A nanobody against a bacterial addiction module toxin

The starting design was a nanobody of 116 residues that lay across the helices and an early strand of a bacterial addiction module toxin. All structures and binding effects described here were predicted by computation, and none was measured.

Target sequence: MYQVILEEPVQRQIRKLDPFVQKRLFRALVKLEKNPRAAGTKKLRGINDLYRLRVGDFRVLYQIEDDKLFVLVVALGHRRDIYRF

Starting nanobody: QVQLVESGGGLVRTGGSLRLSCAASGSLTFFNIWKWYRQAPGLQREWIATISSGEPPVYASSVEGRFTGSRENEETVYLYLNNLEPEDTAVYYCEVFDLLRNKSYWGQGTQVTVSS

A model of the two together, with the target as the first chain:
């Protein structure tokens, strides 16, 4: 089991989201704890273990630390604001 | 400040059952994940269950089928221990992690002792 950790900017973004989006996002983050490489995730450009998960109109960017068993969420972006993620 | 209190431990015979509870004092954000652990004397703490809103509970293979986790409300979770065996003897701990604070809160633990 992995532990999901949110960087502070991501925490602030989430606090401002609509409650329905928050619930959907929370469910997706819970699933990452079980398998951060499950179907629906995508590994991005290979310099780091950077991954993307789509949640509705949002994209979640995260890193996986296998030796410490945590997932660090580094960015959250809406598809309409593509340069924010 | 959030504080957790476990309860419901005790002495039970092999094949018996217990219900553990974990209650939080203070407010958590909606982004919280509850976990149960146990630690037998001289062993490493072992994760046994994860309980979260909106998803089925997840269990370690050592307890799957015998233990059931459930969420009573925003501040309370249960762990039902069934078909207990002597190797289940341990101090049982709950943890809640608040993802919007990146903080874990732990209880003091509750002792479960299974006699033959």
């Amino acid at each position: 089991m992995y532990q999901v950790i949110l960087e502070e900017p991501v925490q602030r973004q989430i606090r401002k989201l609509d409650p329905f989006v928050q619930k959907r996002l929370f469910r997706a983050l819970v699933k990452l704890e079980k398998n951060p490489r499950a179907a629906g995730t995508k590994k991005l450009r290979g310099i780091n273990d950077l991954y993307r998960l789509r949640v509705g109109d949002f994209r979640v960017l995260y890193q996986i630390e296998d030796d410490k068993l945590f997932v660090l969420v580094v960015a959250l972006g809406h598809r309409r604001d593509i340069y924010r993620f | 400040q959030v504080q957790l209190v476990e309860s419901g431990g005790g002495l039970v015979r092999t094949g018996g059952s217990l219900r553990l509870s974990c209650a939080a004092s203070g407010s958590l954000t909606f982004f919280n994940i509850w976990k149960w652990y146990r630690q037998a004397p001289g062993l490493q703490r072992e994760w046994i269950a994860t309980i979260s809103s909106g998803e089925p509970p997840v269990y370690a293979s050592s307890v799957e089928g015998r233990f059931t986790g459930s969420r009573e409300n925003e501040e309370t979770v249960y762990l039902y221990l069934n078909n207990l065996e002597p190797e289940d003897t341990a101090v049982y701990y709950c943890e809640v992690f608040d993802l919007l604070r990146n903080k874990s809160y732990w209880g003091q633990g509750t002792q479960v002792t299974v006699s033959s």

Numbering runs sequentially along each chain, without an antibody scheme. The binder's CDR1 covered a hydrophobic patch around target F26, its CDR2 met target R27, V30 and K31, and its CDR3 reached from the strand at target V4 and L6 to the helix carrying I14 and R15. Each round mutated the parent sequence, the best design up to that point.

Round 1 made L99M in CDR3, where the leucine rested on target V4, L6 and L29. The modelled interaction got stronger, and the variant became the parent. Methionine kept those partners and added target F26, probably because its longer, flexible chain reached further across the patch. The gain came even though binder K35 lost a salt bridge to target E33 and binder N102 a hydrogen bond to the backbone of target L6.

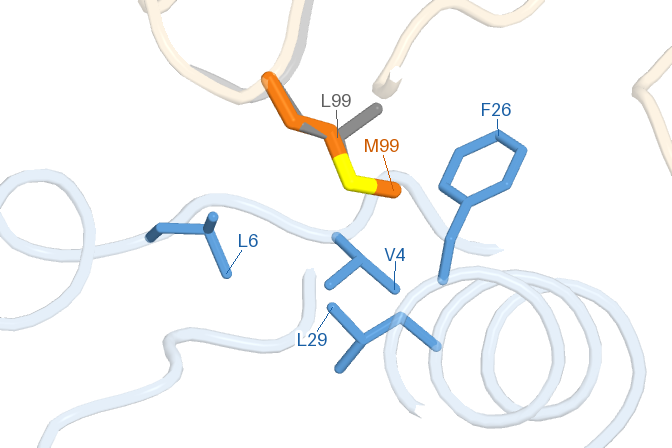
L99M beside target V4, L6, F26 and L29, with the old side chain gray, the new one orange and target residues blue. Throughout, dashed lines are the polar contacts of just the one model drawn; the text follows the consensus of the predictions, so the two can differ.

Round 2 tried F30M in CDR1, replacing a ring that lay against target K23 and F26. This was predicted to impair binding. Methionine touched target P19, Q22 and K23 but left F26, suggesting that the contact between aromatic rings was worth keeping.

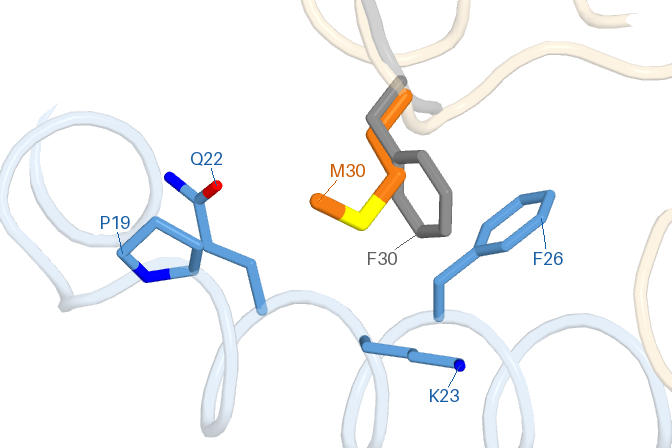
F30M with target P19, Q22, K23 and F26.

Round 3 combined F31L and G54S. Binder F31 had nestled among target I14, Q22, F26 and L29, while G54 in CDR2 grazed target R27. The modelled interaction got much weaker. Leucine retained only target F26, serine leaned on F26 and R27, and binder F30 lost F26. Either mutation could have unsettled the patch.

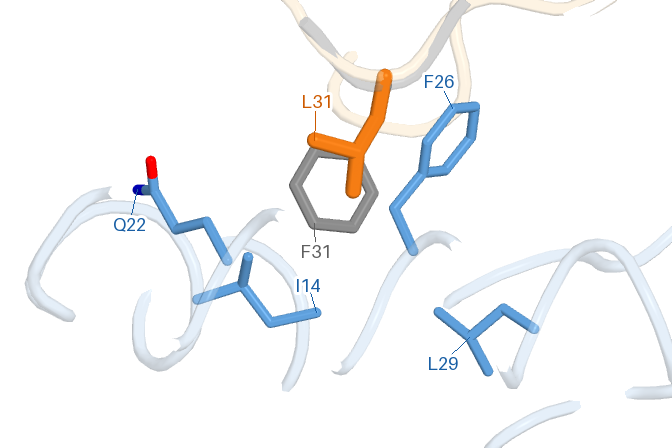
F31L with target I14, Q22, F26 and L29.

In round 4, T29I altered a CDR1 residue that only brushed target R15. Binding was predicted to suffer greatly. Isoleucine found no steady partner, and binder L100 lost its packing against target Q11 and R15, although binder N102 gained contact with the strand. The effect may have been indirect, through the way the loops sat.

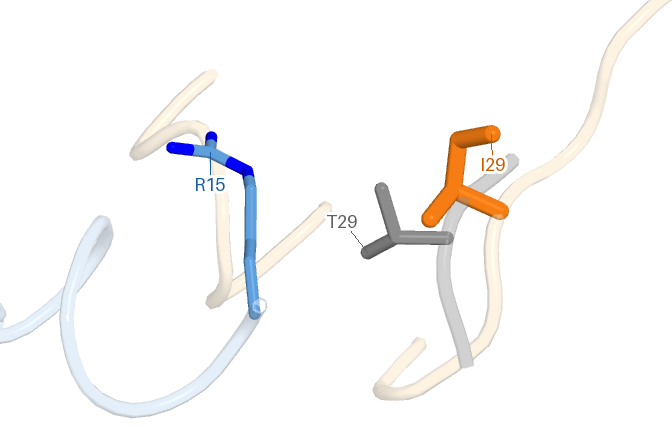
T29I near target R15.

Round 5 introduced K35N, at a lysine by then only in faint contact with target E33. The modelled interaction weakened sharply, and the variant could not be placed reliably on the target. So light a contact does not explain this; the lysine may have supplied useful charge or supported the nanobody's own structure.

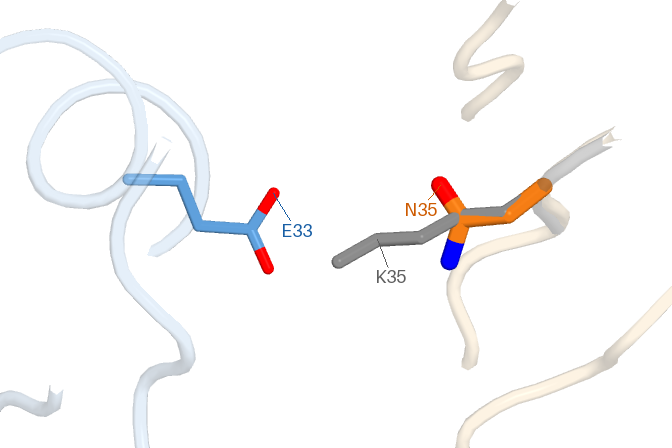
K35N near target E33, with the variant overlaid on the parent's pose.

Round 6 brought R101Y to CDR3, where the arginine sat close to the like charge of target R15. The mutation was predicted to impair binding. Tyrosine packed against that target arginine, but binder L100 lost its backbone hydrogen bond to it, and binder I33 lost target V30. These losses apparently outweighed any relief from repulsion.

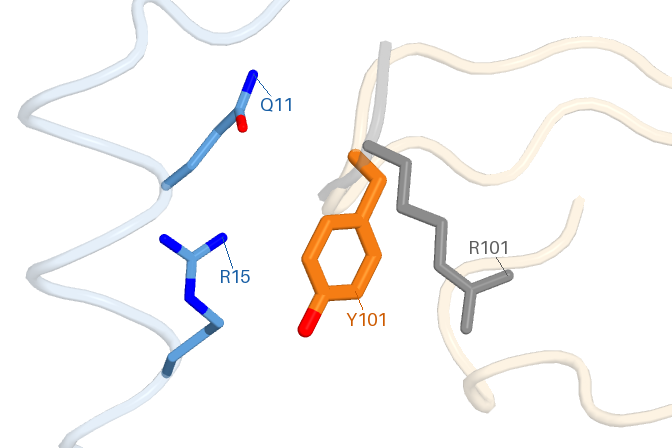
R101Y with target Q11 and R15.

Round 7 tested L100I. The binder's leucine lay against target Q11, I14 and R15, with a backbone hydrogen bond to R15. The modelled interaction became far weaker, with no trustworthy pose. Isoleucine is the same size but branches nearer the backbone, so the site probably depended on shape.

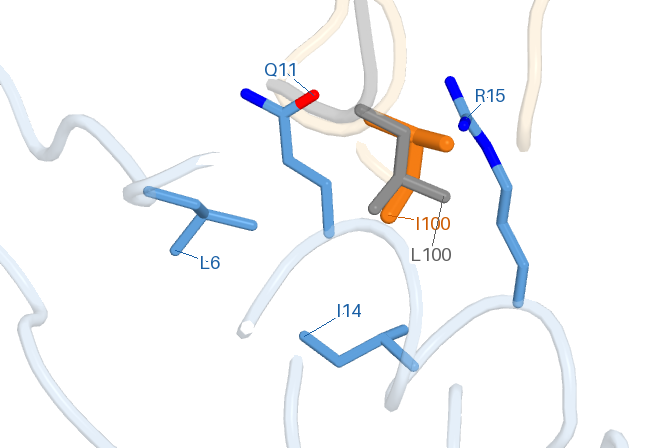
L100I with target L6, Q11, I14 and R15.

In round 8, I33K changed a CDR1 residue resting on target F26 and V30. A severe loss of binding was predicted, and the binder's placement was uncertain. Burying a charge against those nonpolar side chains would likely be costly, even with target E33 nearby.

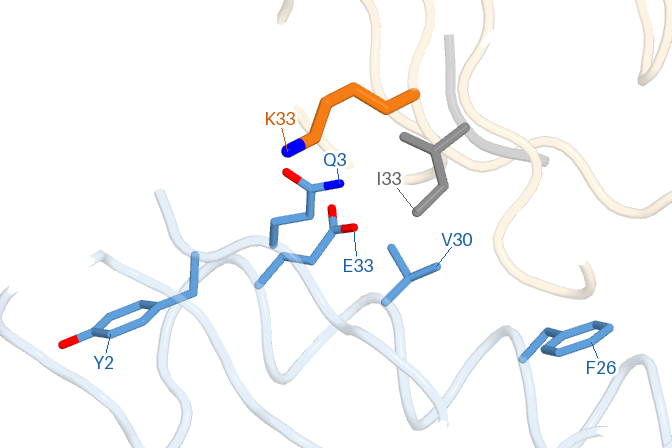
I33K with target F26, V30 and E33.

Round 9 paired I33V with the reversion M99L. Binder I33 touched target F26 and V30, and M99 touched target V4, L6, F26 and L29. Together they were predicted to impair binding greatly. Valine exchanged target V30 for E33, and leucine gave up F26, though binder N102 recovered its hydrogen bond. The reversion agreed with round 1, but the shares of the loss could not be separated.

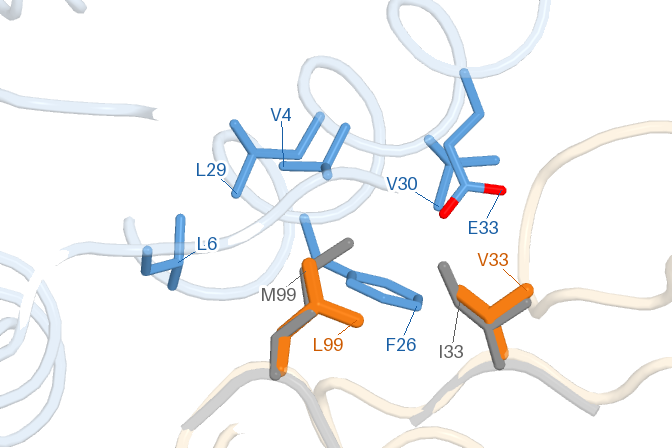
M99L and I33V with target V4, L6, F26, L29, V30 and E33.

Round 10 made F30Q and F31W. Binder F30 had lain on target K23 and F26, and F31 on target I14, Q22, F26 and L29. The modelled interaction got weaker. Tryptophan extended to target L6 and L25 as well, while glutamine scarcely reached F26. Losing the ring at binder position 30 may have hurt, as in round 2, but neither mutation was tested alone.

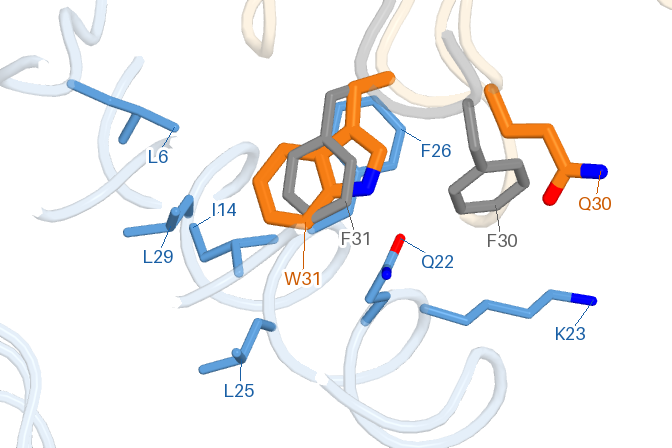
F31W and F30Q with target L6, I14, Q22, K23, L25, F26 and L29.

Round 11 joined F31A, at the ring among target I14, Q22, F26 and L29, with T50Y, at a CDR2 threonine touching only target M1. The pair was predicted to improve binding and was carried into the new parent. Alanine kept just target F26, whereas tyrosine spanned target M1, V30 and E33 and hydrogen-bonded to E33. Target K34 gained a salt bridge from binder E55 and a backbone hydrogen bond from binder P56, while binder W47 left target M1. Tyrosine's reach and hydroxyl were a plausible source of the gain, but the smaller alanine might also have let the binder settle differently.

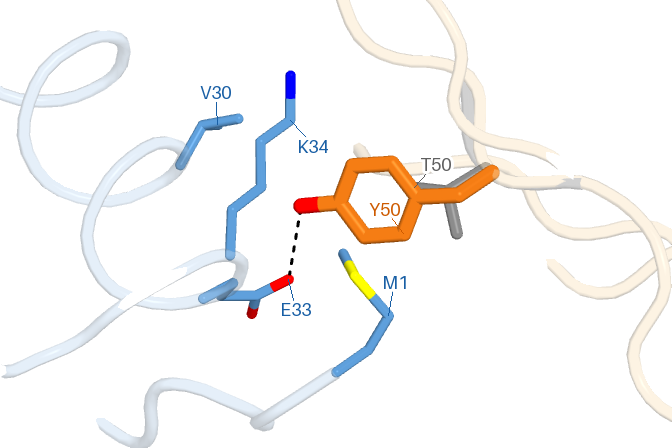
T50Y with target M1, V30, E33 and K34.

Round 12 tried S53H in CDR2, where serine skimmed target F26 and R27. The modelled interaction weakened. Histidine packed on target F26, but binder Y50 lost target V30 and binder L100 lost packing on target Q11 and R15. The extra bulk may have shifted the whole nanobody.

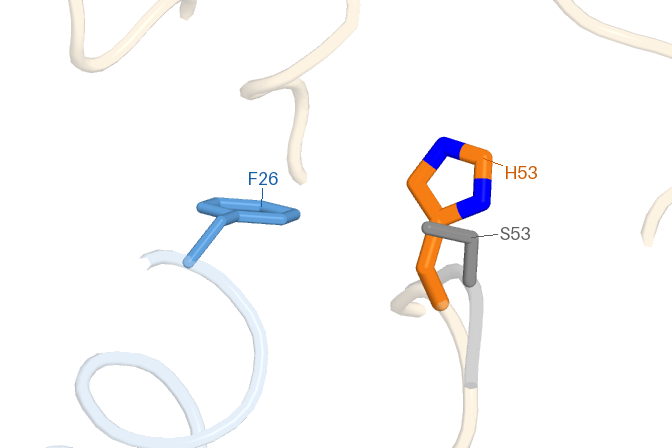
S53H beside target F26.

Round 13 combined T29Y and N32I in CDR1. The threonine had no lasting target contact, and the asparagine only grazed target F26. Predicted binding fell steeply, and no dependable pose emerged. The contacts offered little explanation, though these small polar residues may have helped shape the loop.

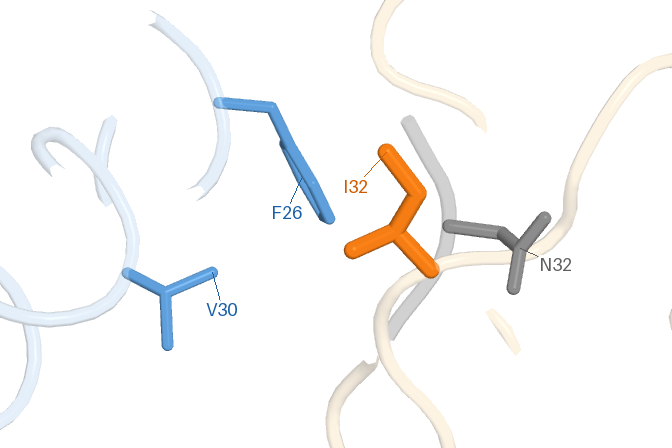
N32I near target F26 and V30, with the variant overlaid on the parent's pose.

In round 14, N32Y accompanied S52T. Binder N32 lay at the edge of target F26, and S52 sat against target V30. The modelled interaction got much weaker, leaving the pose in doubt. Both replacements were larger, so crowding was possible at either site.

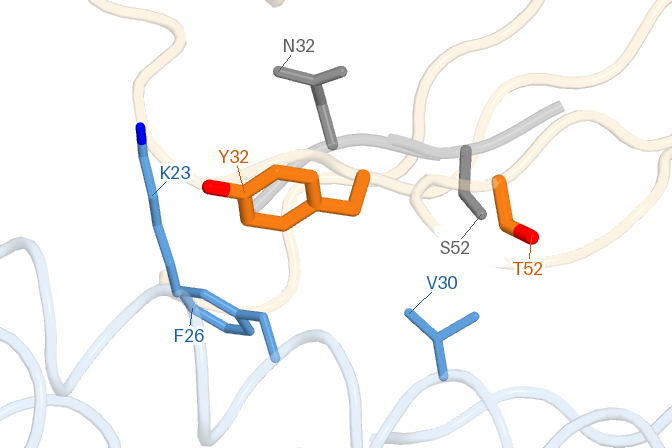
S52T and N32Y with target K23, F26 and V30.

Round 15 made I33M, at the isoleucine on target F26 and V30. This was predicted to impair binding. Methionine turned to target M1 and E33, neighbouring CDR1 contacts rearranged, and binder Y50 lost target V30. Hydrophobicity alone seemed insufficient, since isoleucine held both F26 and V30 where neither methionine nor valine did.

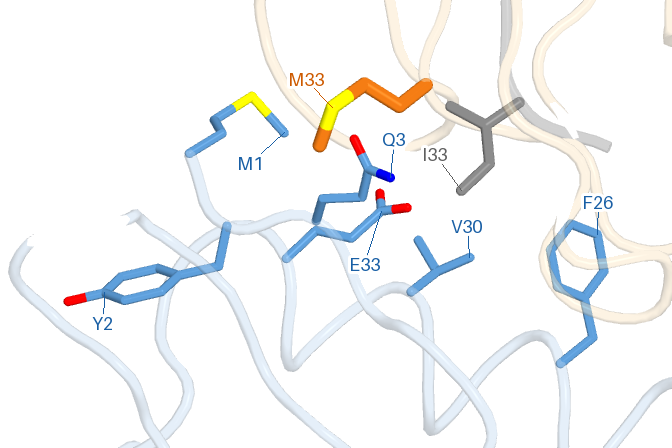
I33M with target M1, F26, V30 and E33.

Round 16 tested L100A, at the leucine against target Q11, I14 and R15. The modelled interaction was far weaker, and the binder had no reliable placement. Alanine probably left the site underfilled. Taken with L100I, this suggested a need for both leucine's size and its shape.

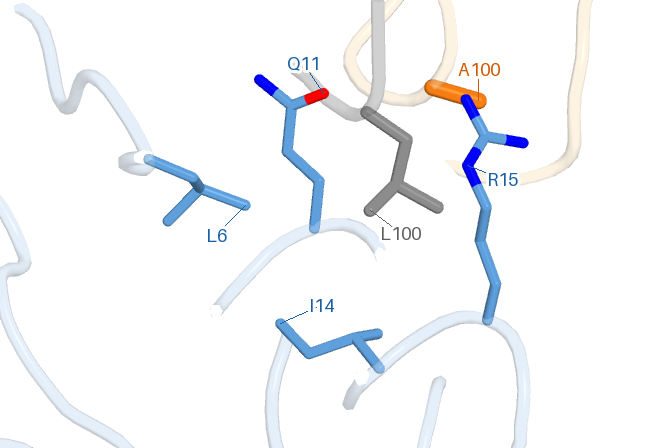
L100A with target L6, Q11, I14 and R15, with the variant overlaid on the parent's pose.

The best design overall came from round 11 and carried F31A, T50Y and L99M. It had a confidently modelled interface and was predicted to bind better than the start.

Final nanobody: QVQLVESGGGLVRTGGSLRLSCAASGSLTFANIWKWYRQAPGLQREWIAYISSGEPPVYASSVEGRFTGSRENEETVYLYLNNLEPEDTAVYYCEVFDMLRNKSYWGQGTQVTVSS

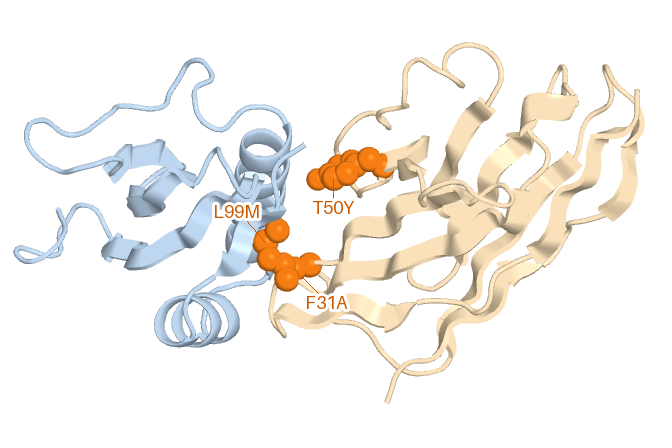
The final complex, with the target pale blue, the binder pale orange and side chains that differ from the start as orange spheres.

For this target, the predictions favored closely fitted nonpolar side chains around its F26. On the binder, that meant phenylalanine at 30, isoleucine at 33 bridging target F26 and V30, and methionine at 99 linking the strand to the helix. Leucine at binder position 100 was favored against target Q11, I14 and R15. Tyrosine at 50, tested only with alanine at 31, suited the mixed surface of target M1, V30 and E33, with binder E55 pairing with target K34 nearby.

The predictions argued against placing a charge at binder position 33, shrinking or rebranching L100, and replacing K35 or R101 merely because their contacts looked slight or unfavorable. Every variant that enlarged binder T29, N32, S52, S53 or G54 also fared worse, though several carried paired mutations. A new contact was generally a poor trade when it displaced the packing already in place.